Biochemist: Which surface of the target, a viral tail assembly chaperone, does the binder cover?

Structural biologist: A mostly helical face, where hydrophobic side chains lie among charged ones. All structures and outcomes here are computed, and none has been tested experimentally.

Biochemist: The target sequence is: MAEQPRLFNIEDYKTAQRAQDAVKMYLVLPDGTRTDDYLMLVGTESSEFRGAKYVQEQRALEIARKDTIEERMAAVEDARVSVLAACIKGWSFDVPFSGAAAKELLAGAPYLADTVDTFISRRANFFAKPSTASSRTRKRKPS

The starting minibinder, 67 residues long, is: SEELEEDLEELLEIAEEFFEAIAEQIEALEKKGISGDFNVRLYFLKTVKKAVKKHIKEVRKEIAENS

The predicted pose of the binder on its target:
């Protein structure tokens, strides 16, 4: 009886590889109607998020020099939307996916930008808990 | 030079105004219970606020060196 139980191991804390795997987020319309449409998202641990955030952070002084508070705050929102759009890797829509199309979508749908913001900021959306997502138990047998 | 100092003080005023606007937005979001680095809007506002604060310090130093 020398072994002590360890519920988790060092690999359970490593998020870098999981952060590169996109996850489906199903969409709702503004009135709350659920749809079969989805965005394929990566989270805040992803290279897409970190790279876009770095690029947009370099704009801070440029934003500060705009003429009005309204223009400055609009530029802050544009930087935010650019970061969020960089985390979209694909979608279910019949329109061809592109980064520009993803940014246009979020700019035109602030409620979706807020939804994406919340979703990608929750690490749990991008990895399974050890007790509920064991690959040995989740793998379906054909027999 | 007097022209340079006037330009620096204008830049400082703009940067300070922006800093206060950002701080107000952060406070408003935190009142709604949005907190920490798990919200991209809040996180980016805080990141920009830090950059603007650093810029203010640099401009103030330059004003002092040219006065």

How does it sit?

Structural biologist: Its first helix lies against the target's Ile69, Arg72 and Met73. Its second runs from the target's Phe49 and Leu84 toward Ala60 and Leu61, and the connecting loop meets the target's Ser121. Each design mutates the baseline, the best binder so far.

Biochemist: What happens with phenylalanine 18 to methionine and arginine 41 to methionine?

Structural biologist: The design ranks lower, with no reliable pose. In the first helix, Phe18 packs against the target's Ile63, Ala64, Arg72 and Val76; in the second, Arg41 pairs with its Glu77 and Asp114. Losing either the ring or the charge could be responsible.

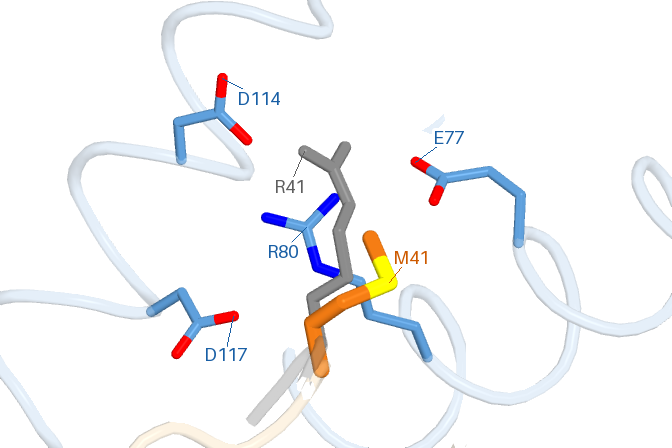
Arginine 41 to methionine near the target's Glu77, Arg80 and Asp114, with the old side chain gray, the new one orange and target residues blue. These views use one predicted model apiece and draw its polar contacts as dashes; only those that persist from model to model count as bonds in the text.

Biochemist: And threonine 47 to serine with alanine 51 to arginine?

Structural biologist: Predicted affinity is lower, and the placement uncertain. Both are in the second helix, Thr47 resting on the target's Glu57 and Ala51 grazing its Ala60 and Leu61. Arginine may be too bulky there.

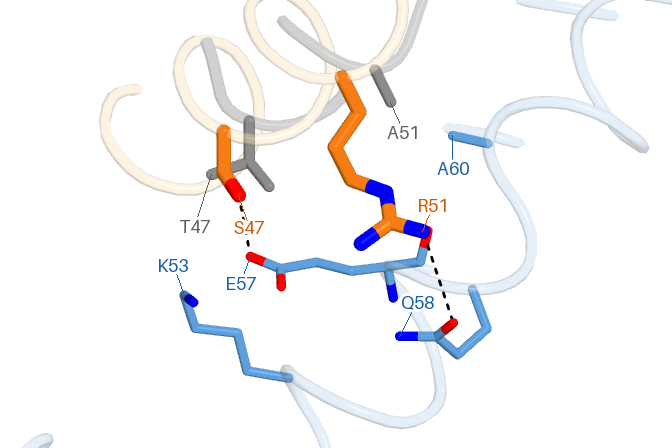
Threonine 47 to serine and alanine 51 to arginine, with the target's Glu57 and Ala60.

Biochemist: What about asparagine 39 to tyrosine and threonine 47 to histidine?

Structural biologist: The ranking is about the same, so the baseline stays. Unlike the loop's asparagine, Tyr39 packs on the target's Thr44 and Phe49, while His47 hydrogen-bonds to the backbone of target Glu57. Losses elsewhere, including the bridge to target Glu77, may offset these gains.

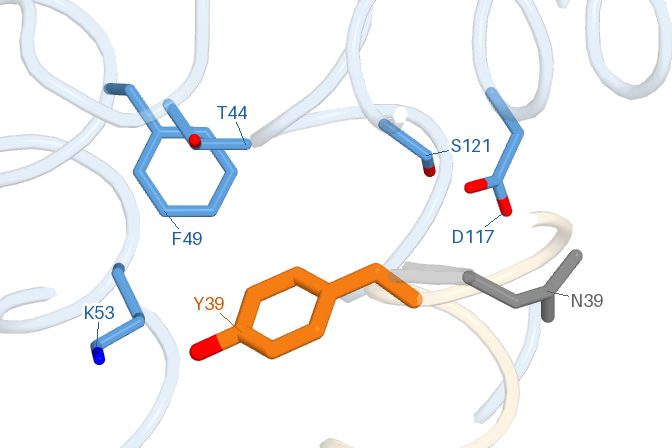
Asparagine 39 to tyrosine, with the target's Thr44, Phe49 and Ser121.

Biochemist: Glutamate 17 to isoleucine, with phenylalanine 38 to aspartate?

Structural biologist: The pair is predicted to weaken binding, and no dependable pose emerges. Isoleucine cannot keep Glu17's salt bridge from the first helix to the target's Arg72. The loop's Phe38 bonds to target Ser121 through its backbone, which doesn't explain a side-chain preference.

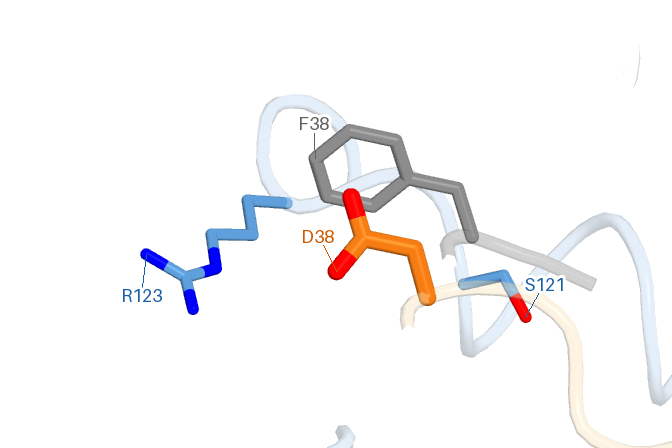
Phenylalanine 38 to aspartate, with the target's Ser121 and Arg123.

Biochemist: How about glutamate 17 to histidine and tyrosine 43 to phenylalanine?

Structural biologist: The modelled interface improves, making this the baseline. His17 has no lasting contact, so the bridge to target Arg72 seems dispensable. In the second helix, Phe43 gives up tyrosine's hydrogen bond to the target's Lys53 but packs on both that residue and Glu57, whose carbon stems can cushion a ring.

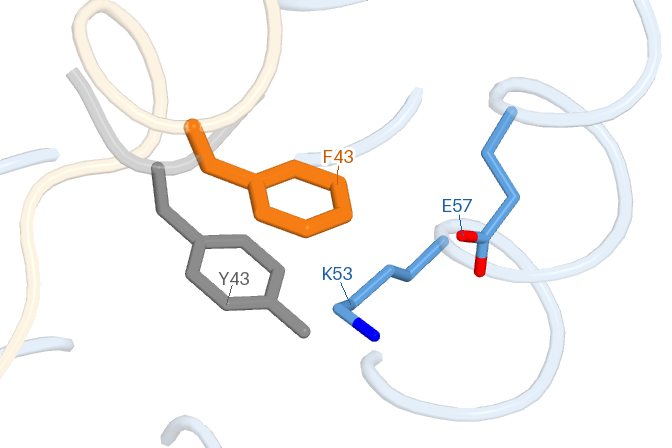
Tyrosine 43 to phenylalanine, with the target's Lys53 and Glu57.

Biochemist: Glutamine 25 to isoleucine, plus phenylalanine 38 to leucine?

Structural biologist: This ranks far lower and cannot be placed confidently. Gln25, in the first helix, only brushes the target's Met73, but Phe38 now lies against its Thr44 and Phe49. Leucine may fit that spot poorly.

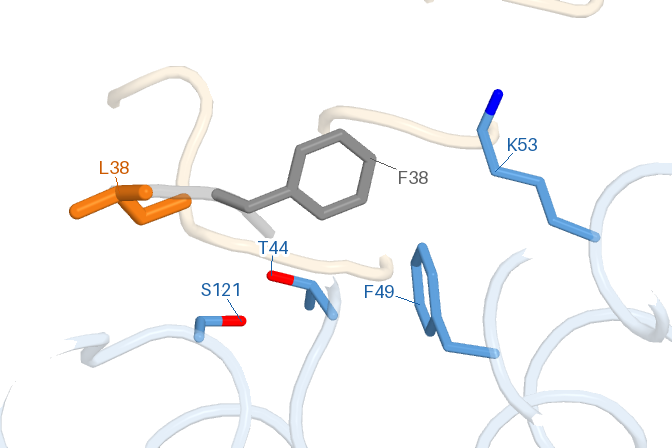
Phenylalanine 38 to leucine, with the target's Thr44 and Phe49.

Biochemist: What do histidine 55 to glutamate and glutamate 58 to lysine do?

Structural biologist: Predicted affinity is much lower, with the pose unresolved. Late in the second helix, His55 packs against the target's Arg65 and Glu58 forms a salt bridge with it. Lysine would turn that attraction into repulsion, a plausible cause.

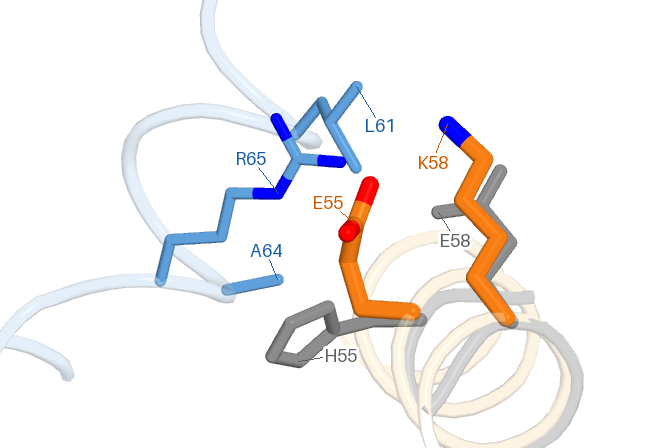
Histidine 55 to glutamate and glutamate 58 to lysine, overlaid on the baseline pose near the target's Arg65.

Biochemist: And aspartate 37 to asparagine with leucine 45 to tyrosine?

Structural biologist: The modelled interface deteriorates sharply, leaving no trustworthy pose. Asparagine lacks the charge that pairs the loop's Asp37 with the target's Arg123. Tyrosine may also crowd target Val76, where Leu45 of the second helix rests.

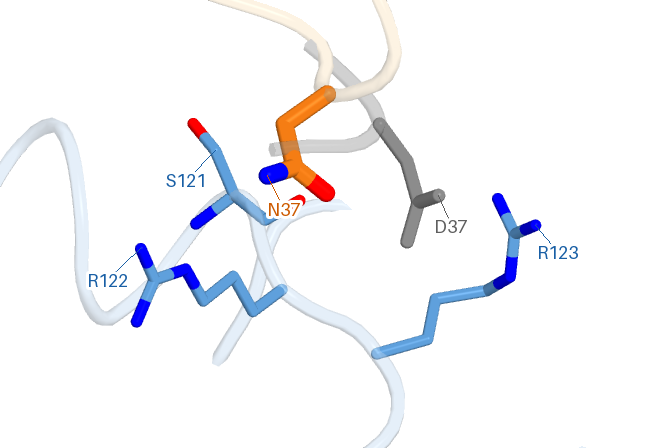
Aspartate 37 to asparagine, overlaid on the baseline pose near the target's Ser121 and Arg123.

Biochemist: What about phenylalanine 38 to aspartate alone?

Structural biologist: It is predicted to weaken binding greatly, and the docking is uncertain. This baseline apparently depends on the ring lying against the target's Thr44 and Phe49.

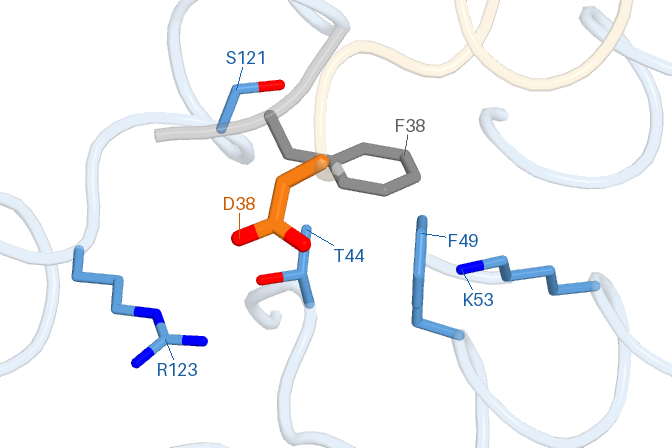
Phenylalanine 38 to aspartate, with the target's Thr44, Phe49 and Ser121.

Biochemist: Leucine 11 to lysine?

Structural biologist: It ranks higher and becomes the baseline. Neither side chain at this first-helix position holds a contact with the target. The binder's Phe18 newly packs on target Ile69, but the contacts don't show why.

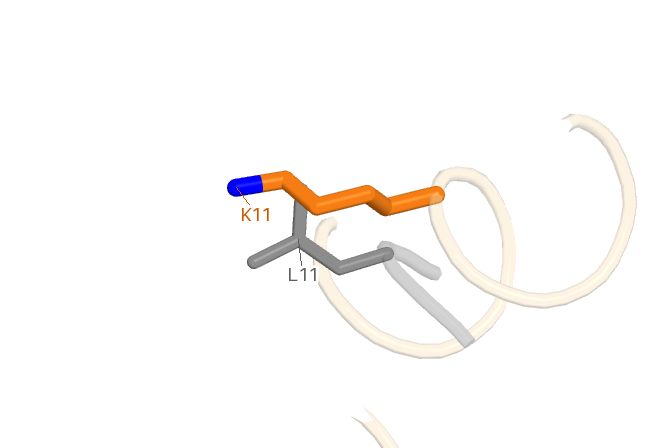
Leucine 11 to lysine, with no target residue near enough to draw.

Biochemist: Phenylalanine 18 to methionine, together with glycine 36 to threonine?

Structural biologist: Predicted affinity is far lower, with no convincing pose. Phe18 now covers the target's Ile69, Arg72 and Met73, which flexible methionine may do less well. Gly36 merely skims target Ser121 and Arg122, though threonine could restrict the loop's shape.

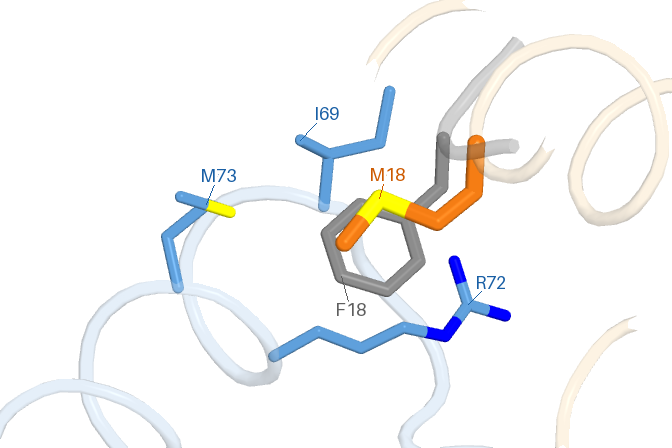
Phenylalanine 18 to methionine, with the target's Ile69, Arg72 and Met73.

Biochemist: And valine 40 to methionine with arginine 41 to lysine?

Structural biologist: The modelled interface improves greatly, and both are carried forward. At the start of the second helix, Met40 keeps valine's packing on the target's Phe49, Val83 and Leu84, leaves Arg80 and reaches Lys53. Lys41 retains the bridge to target Asp114 but not Glu77. Methionine may fill the hydrophobic patch better, though the credit cannot be divided.

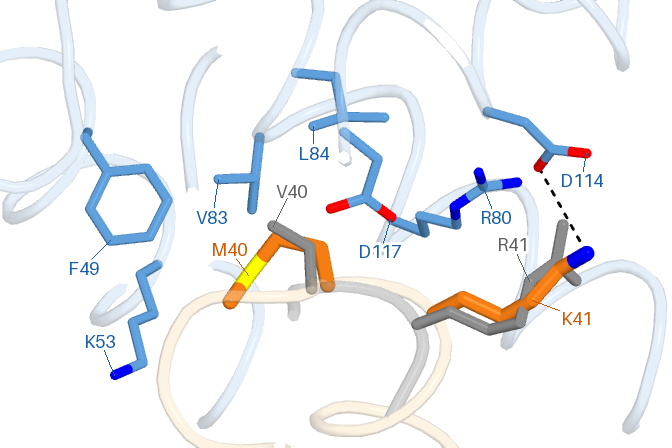
Valine 40 to methionine and arginine 41 to lysine, with the target's Phe49, Val83, Leu84 and Asp114.

Biochemist: Isoleucine 22 to phenylalanine and phenylalanine 43 to isoleucine?

Structural biologist: That design ranks much lower and lacks a credible pose. Ile22, in the first helix, hardly reaches the target's Met73. A ring might crowd that spot, or branched Ile43 might cover target Lys53 and Glu57 poorly.

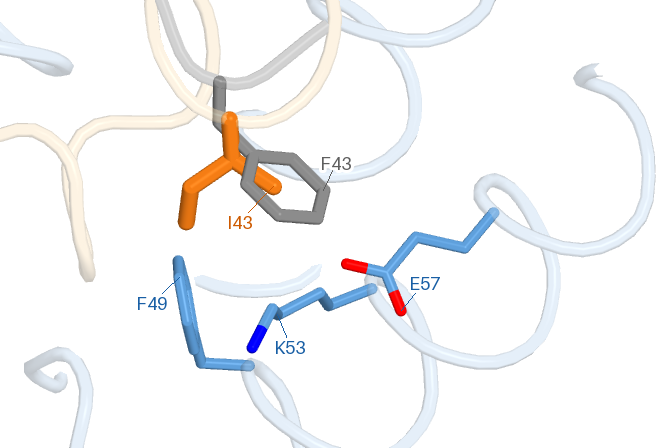
Phenylalanine 43 to isoleucine, with the target's Lys53 and Glu57.

Biochemist: How does phenylalanine 44 to methionine fare?

Structural biologist: Predicted affinity is lower. From the second helix, methionine still touches the target's Ala79 and Arg80 but loses Gln56 and Val83, suggesting that the site needs the ring's breadth.

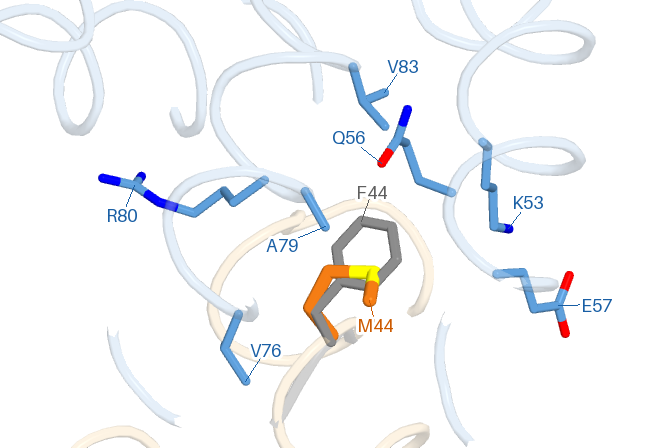
Phenylalanine 44 to methionine, with the target's Gln56, Ala79, Arg80 and Val83.

Biochemist: Alanine 15 to aspartate, with phenylalanine 18 to glutamate?

Structural biologist: The modelled interface deteriorates severely. Neither first-helix acid pairs with the target's Arg72, which Ala15 grazes in the baseline, and Glu18 keeps only target Ile69. The second helix also loses packing on target Ala60, Leu61 and Ala64. This patch seems to favor nonpolar cover.

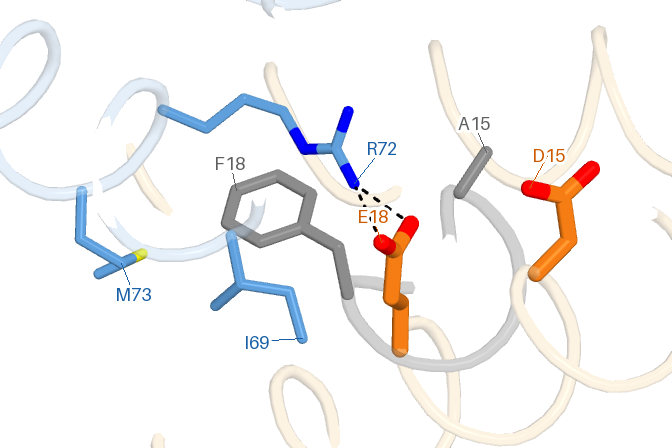
Alanine 15 to aspartate and phenylalanine 18 to glutamate, with the target's Ile69, Arg72 and Met73.

Biochemist: What of histidine 17 to isoleucine and phenylalanine 38 to aspartate?

Structural biologist: Together they are predicted to strengthen binding, giving a new baseline. Ile17 packs on the target's Ile69, which histidine only brushes. Asp38 keeps target Thr44 and Ser121 but loses Phe49. These same residues rank lower in the starting binder, so context matters; perhaps Met40 now secures that patch and makes the ring dispensable.

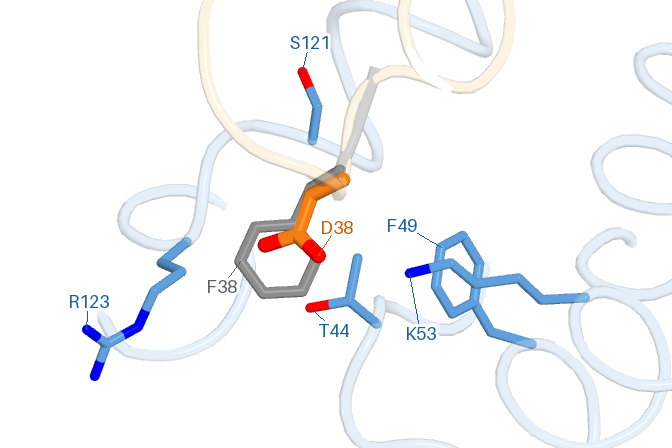
Phenylalanine 38 to aspartate, with the target's Thr44, Phe49 and Ser121.

Biochemist: Valine 52 to serine?

Structural biologist: Predicted affinity is essentially unchanged, and valine stays. Serine loosens the second helix's packing on the target's Ala64, so that contact probably contributes little.

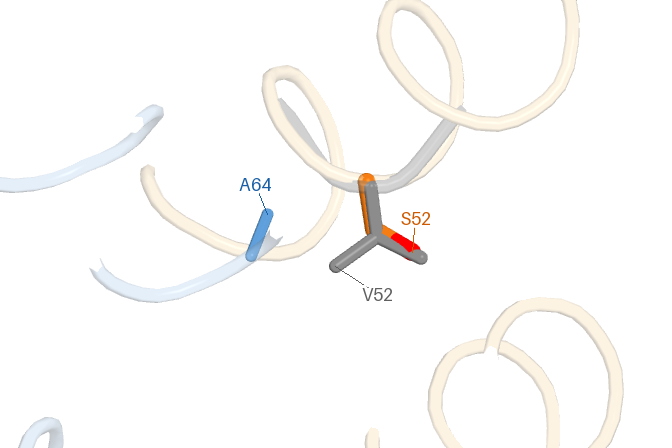
Valine 52 to serine, with the target's Ala64.

Biochemist: And aspartate 38 to tyrosine with asparagine 39 to leucine?

Structural biologist: It ranks far lower, without a secure pose. Asp38 sits against the target's Thr44 and Ser121, while Asn39 skims its Asp117, Thr118 and Ser121. Leucine may suit those polar neighbors poorly, but the contacts don't settle the cause.

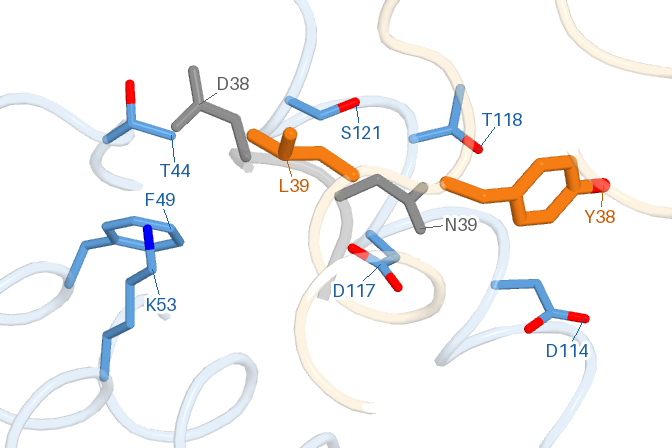
Aspartate 38 to tyrosine and asparagine 39 to leucine, overlaid on the baseline pose near the target's Thr44, Asp117 and Ser121.

Biochemist: Which design is best overall?

Structural biologist: The one carrying Lys11, Ile17, Asp38, Met40, Lys41 and Phe43. It ranks far higher than the start, with a confidently predicted interface.

Its sequence is: SEELEEDLEEKLEIAEIFFEAIAEQIEALEKKGISGDDNMKLFFLKTVKKAVKKHIKEVRKEIAENS

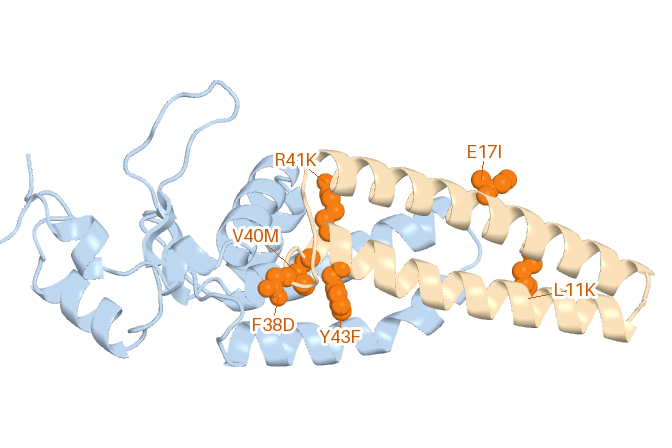
The final complex, with the target pale blue, the binder pale orange and side chains that differ from the start as orange spheres.

Biochemist: So what does this target want from a binder?

Structural biologist: The predictions favor broad hydrophobic packing: Met40 on the target's Phe49, Val83 and Leu84, Phe44 over its Ala79 and Arg80, Phe43 across its Lys53 and Glu57, and Ile17 and Phe18 around its Ile69. They also favor a positive charge at binder position 41 facing target Asp114, and an acid at 58 facing target Arg65.

They argue against replacing Phe44 with methionine and, less firmly because those mutations come in pairs, against losing the rings at binder positions 18 and 43, putting arginine at 51 or reversing the charge at 58. Binder position 52 tolerates serine, while the preference at 38 depends on the rest of the design.